The target is a bacterial DUF2958 domain-containing protein.

Target sequence: MKLLTASLVKALQTNQTGKPLVKFFNPVGAATWLVSELDEDGDTLFGLADLGFGCPELGYISLQELQGLRLPFGLGIERDIHFSTDLTITEWADKARTAGSILQVA

Starting binder sequence: MHRNYKIAAKYFKYKYSPEEFAVIKKAMDKLFIEKGGDEYNSSVSAQELIDEAKKLVEKLKNQ

Folding the sequences together gives this model.
């Protein structure tokens, strides 16, 4: 399952604003990822990961690993096409740490 | 440098001006090396490094 368009790949690889451009989520769970960058290897994402255990953290994430996750009923990780934000990934990390999750920041 | 260092550096990169970040990065390099860190080793998580480096930033602001 492809999570990124060619346009988003380019945007993530050239993004120097620090703002997350993309949000991924588990449609049958609490896991959420905000992503601001993609490395030139086309696989290494940088962003804020919240796996649903109260510990949102900045880190590197494999795009292939996310695309390879298999959930019940043939579901996979999805992209929130309506996501937009004025906050940087650092502001998100601070707020999410205080709130205990990405979802409770909004 | 170790991925934990790289993660922590990005936290500060997007919080401060390029000039401020250059100073912070220098202090962070020293802190990480003093804790035994290098390309392959880290005694601290990225969040622990961020928290310790925040103390250094507050010290710099108070000078």
């Amino acid at each position: 399952m492809k999570l990124l368009t060619a346009s988003l790949v380019k945007a993530l690889q050239t993004n120097q604003t620090g703002k997350p451009l993309v949000k991924f989520f588990n449609p049958v769970g609490a896991a959420t990822w905000l992503v601001s960058e993609l490395d030139e290897d086309g696989d290494t994402l940088f962003g804020l990961a919240d796996l649903g255990f109260g510990c949102p953290e900045l880190g590197y994430i494999s795009l292939q690993e996310l695309q390879g996750l298999r959930l019940p009923f043939g579901l996979g990780i999805e992209r929130d096409i309506h996501f937009s934000t004025d906050l940087t990934i650092t502001e998100w990390a601070d707020k999410a740490r205080t709130a205990g999750s990405i979802l409770q920041v909004a | 440098m170790h991925r934990n260092y790289k993660i922590a550096a990005k936290y500060f990169k997007y919080k401060y001006s390029p000039e401020e970040f250059a100073v912070i990065k220098k202090a962070m390099d020293k802190l990480f090396i003093e804790k035994g860190g290098d390309e392959y080793n880290s005694s601290v998580s990225a969040q622990e490094l961020i928290d310790e480096a925040k103390k250094l930033v507050e010290k710099l602001k108070n000078q």

All structures and outcomes below are a model's predictions, and none has been verified by experiment.

## Design 1: helix 1

With K6I, K10Y, Y14R and K15S, predicted affinity decreases sharply. In the starting binder, K6 lies against target Y60, K10 and Y14 both engage target E37, and K15 forms a salt bridge with target D94. The variant has no reliable pose. Losing both salt-bridging lysines is a plausible cause, though the four mutations cannot be separated.

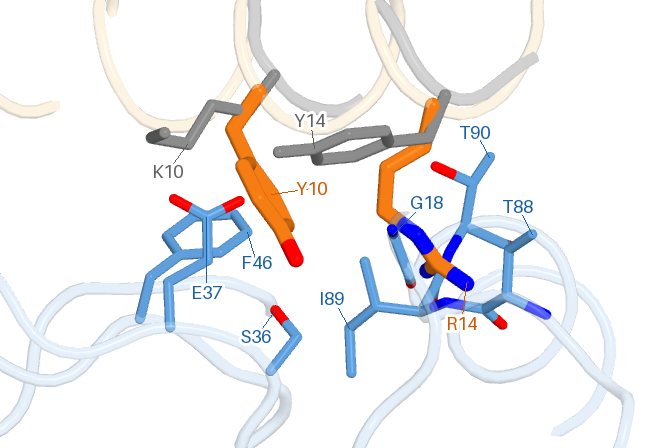
Y14R and K10Y, overlaid on the earlier pose near target E37, F46 and T90, with old side chains gray, new ones orange and target residues blue. In every panel, a dashed line is a polar contact in that particular model; the text follows the consensus of the predictions, so the two can differ.

## Design 2: helices 1 and 3

The combination of K6R, I7F, Q47M and K54S ranks far worse. Binder I7 normally nestles against target F46, L58, G59 and Y60, where a phenyl ring may be too bulky. K54S also removes a salt bridge partner for target D94, while the other mutations alter side chains touching target Y60 and R97. The model cannot place this variant with confidence, so the culprit stays uncertain.

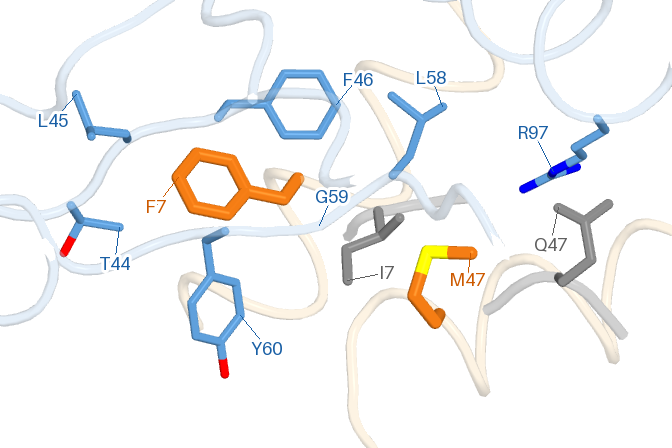
I7F and Q47M, with target F46, L58, Y60 and R97.

## Design 3: position 15

K15P is predicted to be strongly deleterious. The lysine rests on target T90 and pairs with target D94. Proline has no charge to offer and no backbone NH for a helical hydrogen bond, so it may both break that pairing and distort helix 1.

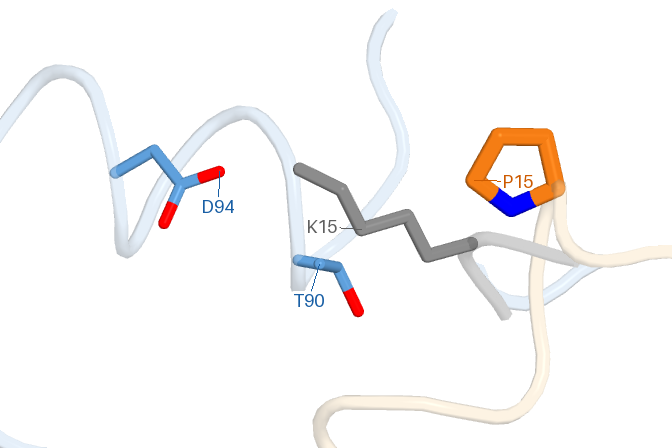
K15P, overlaid on the earlier pose beside target T90 and D94.

## Design 4: positions 6 and 10

Under K6V and K10V, the modelled interface deteriorates badly. Both lysines lean on target Y60, and K10 also touches target F46 and forms a salt bridge with E37. Lysine probably suits this spot because its hydrocarbon stem can cover aromatic rings while its tip reaches an acid. Valine is short, uncharged and less at home in a helix.

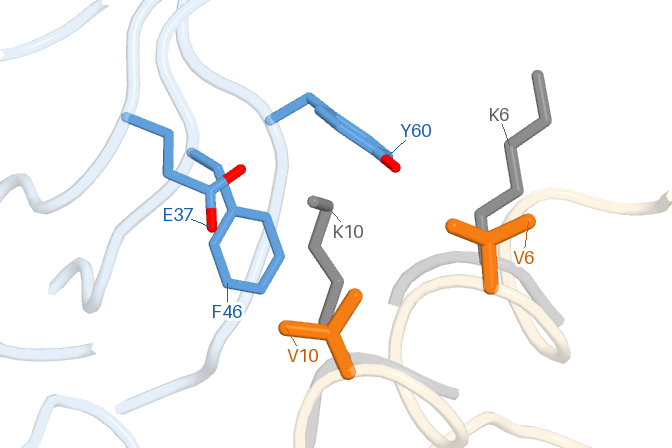
K10V and K6V, with target E37, F46 and Y60.

## Design 5: positions 44 and 53

V44L with A53S ranks better and becomes the incumbent. Neither the loop position 44 nor the helix 3 position 53 makes lasting contact with the target, before or after. Binder K10 even loses its packing against target Y60, so the contacts do not explain the gain.

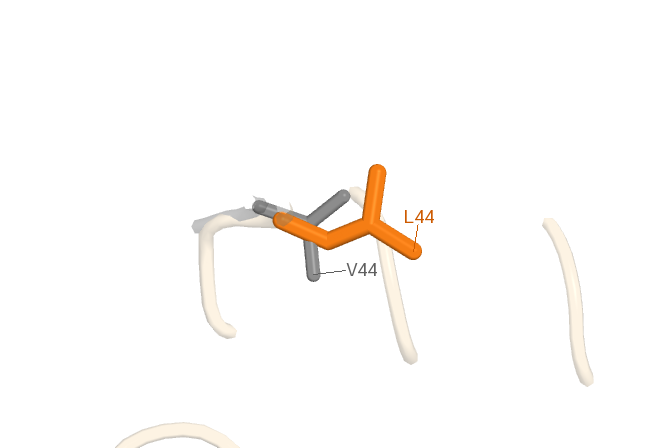
V44L, with no target residue near enough to draw.

## Design 6: helices 1 and 3

Together, K10M, Y11H, Y14T and D51N are predicted to destabilize the complex severely. In the incumbent, Y11 lies against target L58, T90 and D94, hydrogen bonding to the T90 backbone and to D94, and the shorter histidine may not reach as far. The other mutations remove the groups that bind target E37 and R97. No credible pose remains to show which loss matters most.

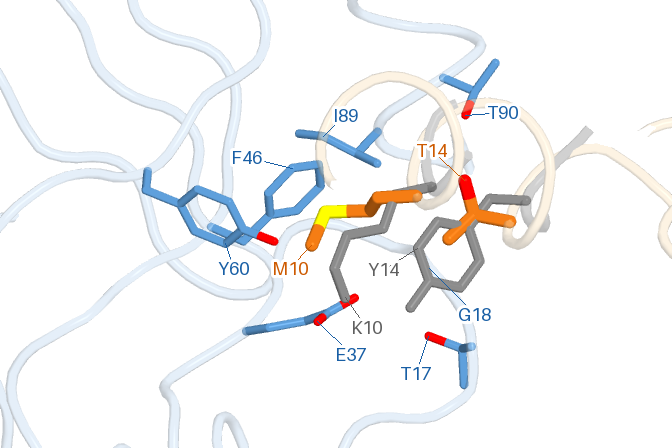
Y14T and K10M, overlaid on the earlier pose near target T17, G18, E37 and F46.

## Design 7: position 27

With A27E, predicted affinity increases, and the mutation is carried forward. This helix 2 position has no persistent target contact as either alanine or glutamate. An effect on the binder's own fold or surface charge is possible, but the interface offers no explanation.

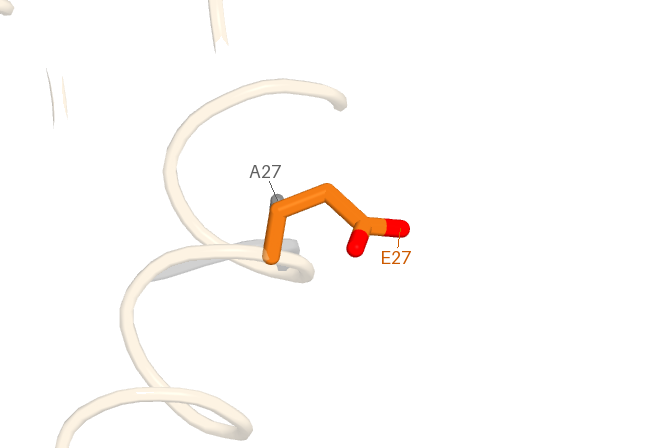
A27E, with no target residue close enough to show.

## Design 8: helices 1 and 3

R3K, I7L, K10E and D51W together rank far below the incumbent. K10E turns a salt bridge partner of target E37 into a like charge, and D51W removes the acid that pairs with target R97. Either could outweigh the subtler changes at binder R3 and I7, both of which touch target Y60. The variant's placement is too uncertain to check this.

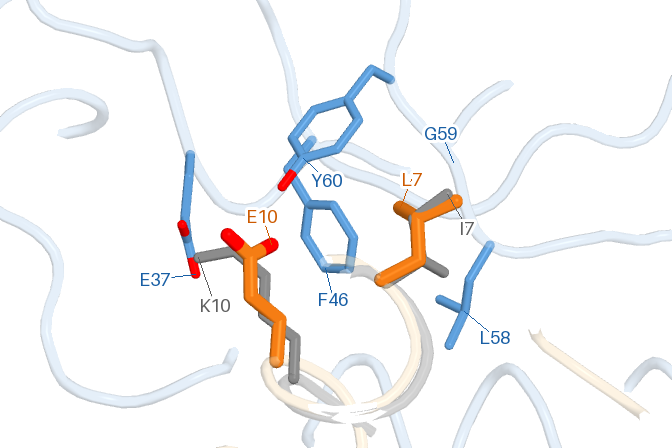
I7L and K10E, overlaid on the earlier pose beside target E37, F46, L58 and Y60.

## Design 9: position 10

For K10W alone, the model predicts a large decrease in affinity. Tryptophan might seem a good neighbor for target F46, but it cannot replace lysine's salt bridge to E37, and its bulk may not fit. Every replacement of K10 so far removes the positive charge and comes with the loss of a dependable pose, which suggests that the charge matters.

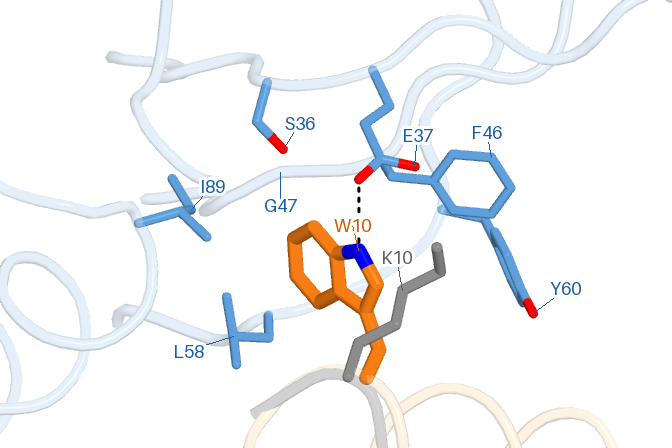
K10W, with target E37, F46, L58 and Y60.

## Design 10: helices 1 and 3

The modelled interface deteriorates greatly with K6E, K10E, Q47F and I50E. In the incumbent, K6 only grazes target Y60, I50 just brushes target L58, and Q47 rests on target R97. The likeliest problem is K10E, which again faces target E37 with a negative charge, though I50E also puts an acid near a hydrophobic side chain.

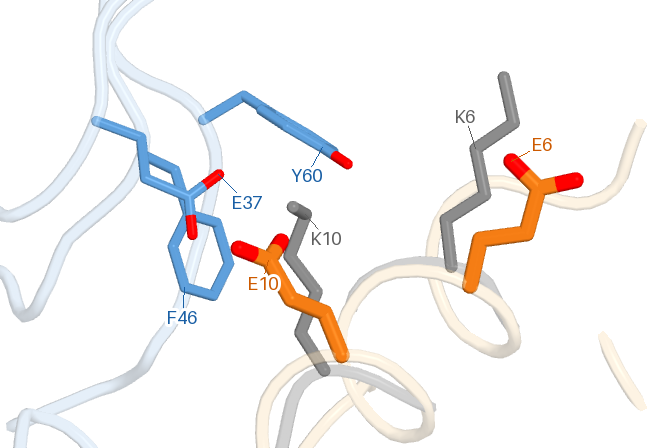
K10E and K6E, overlaid on the earlier pose near target E37, F46 and Y60.

## Design 11: helices 1 and 2 and a loop

R3K, K6E, V23K and S43P are predicted to be beneficial as a group, giving a new incumbent. Binder K3 packs against target Y60 as the arginine did, and E6 gains a hydrogen bond to Y60 where the lysine made only glancing contact. Positions 23 and 43 still have no stable contact with the target.

The new bond may help, but no mutation is isolated here. R3K and K6E each appeared earlier alongside K10E, so a poor combination can evidently contain tolerable mutations.

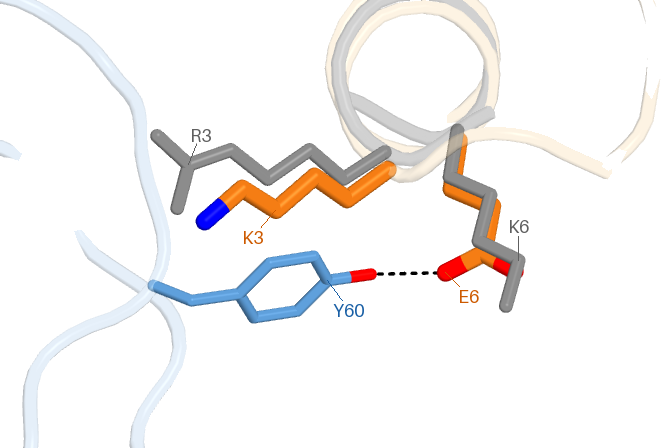
R3K and K6E, with target Y60.

## Design 12: positions 11 and 47

Introducing Y11R and Q47K gives a design that ranks much worse. Arginine could in principle pair with target D94, but it lacks the ring that Y11 lays against target L58 and T90. Q47K meanwhile puts a positive charge where glutamine touches target R97. Both could contribute, and the model finds no convincing pose.

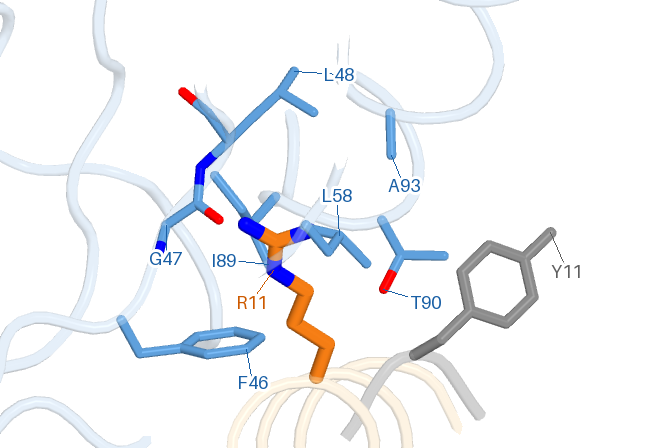
Y11R, overlaid on the earlier pose among target F46, L58, I89 and T90.

## Design 13: positions 14 and 51

Y14R plus D51L is predicted to destabilize the complex heavily. Binder Y14 covers target T17, G18 and E37 and hydrogen bonds to E37, and a flexible arginine may reproduce that fit poorly despite its complementary charge. Leucine at 51 also gives up the salt bridge to target R97, so the blame cannot be assigned.

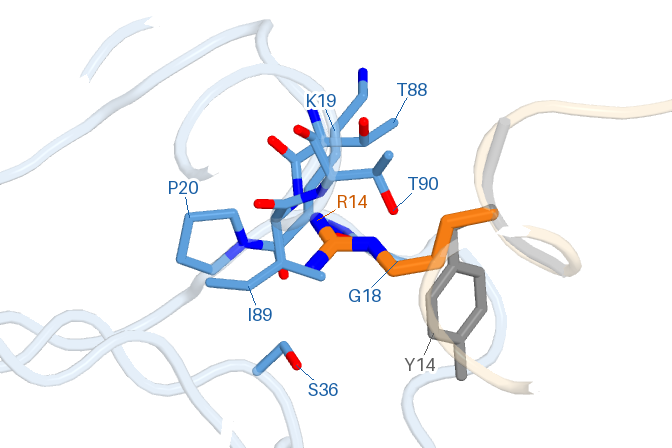
Y14R, overlaid on the earlier pose near target G18, T88, I89 and T90.

## Design 14: position 11

Predicted affinity decreases steeply with Y11S. Serine keeps a hydroxyl, but is probably far too short to cover target L58 or to reach the hydrogen bonding partners on target T90 and D94. In line with the designs carrying histidine or arginine here, this site seems to need tyrosine's ring and polar tip together.

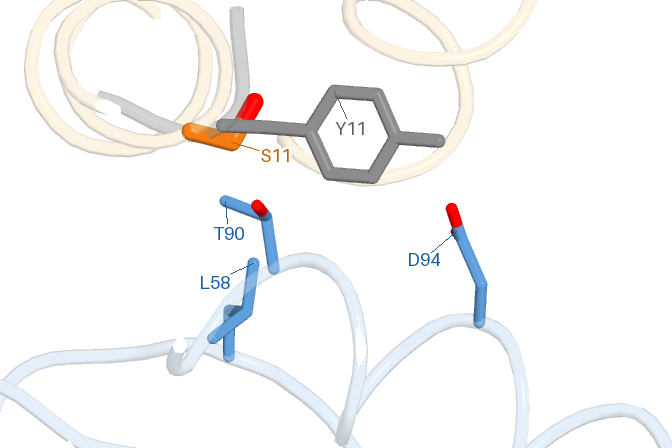
Y11S, with target L58, T90 and D94.

## Design 15: position 40

Y40K is predicted to be neutral, and the incumbent stays. Neither side chain at this binder loop position holds a contact with the target, which may be why so large a chemical change makes little difference.

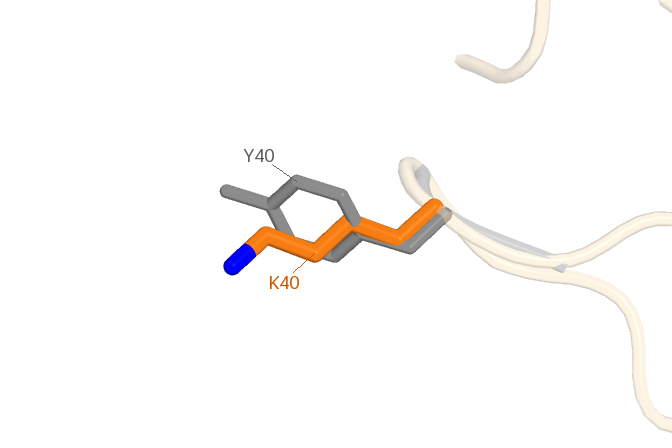
Y40K, with no target residue within drawing range.

## Design 16: position 32

F32Y ranks about level with the incumbent and is not kept. It adds a hydroxyl at a helix 2 position that has no steady hold on the target with either ring.

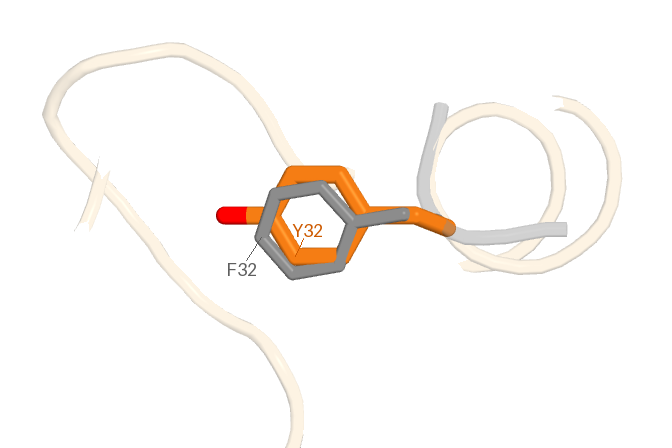
F32Y, with no target residue near enough to appear.

## The resulting binder

The best overall is design 11, which carries R3K, K6E, V23K, A27E, S43P, V44L and A53S. It ranks far better than the start, and its interface is predicted with confidence.

Final binder sequence: MHKNYEIAAKYFKYKYSPEEFAKIKKEMDKLFIEKGGDEYNSPLSAQELIDESKKLVEKLKNQ

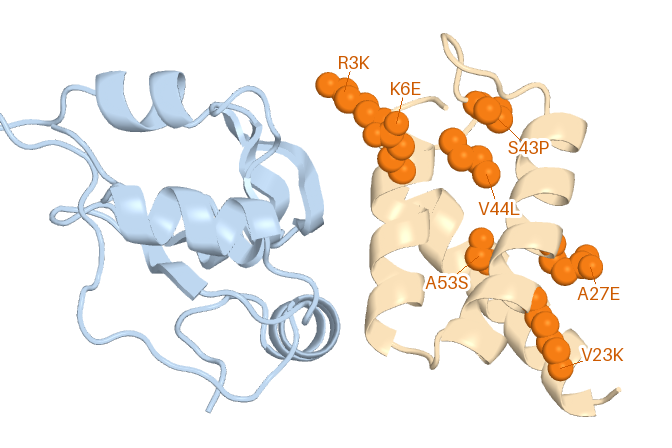
The whole final complex, with the target pale blue, the binder pale orange and side chains that differ from the start as orange spheres.

## What this target wants

The predictions favor keeping the contact face of binder helix 1 intact. The clearest evidence, from single mutations, supports a long cation at 10 for target E37 and F46, tyrosine at 11 for target L58, T90 and D94, and lysine over proline at 15, beside target D94.

Other preferences are less certain because those positions only changed in combinations. They are a compact hydrophobe at 7 against target F46 and L58 to Y60, tyrosine at 14 for target T17, G18 and E37, and an acid at 51 with neutral Q47 beside target R97. Near target Y60, lysine at 3 and a hydrogen bonding glutamate at 6 are well accommodated.

The model disfavors removing or reversing the charge at 10, shrinking Y11, and putting proline at 15. Its gains come with changes at the rim or away from the interface, leaving the central contact residues untouched.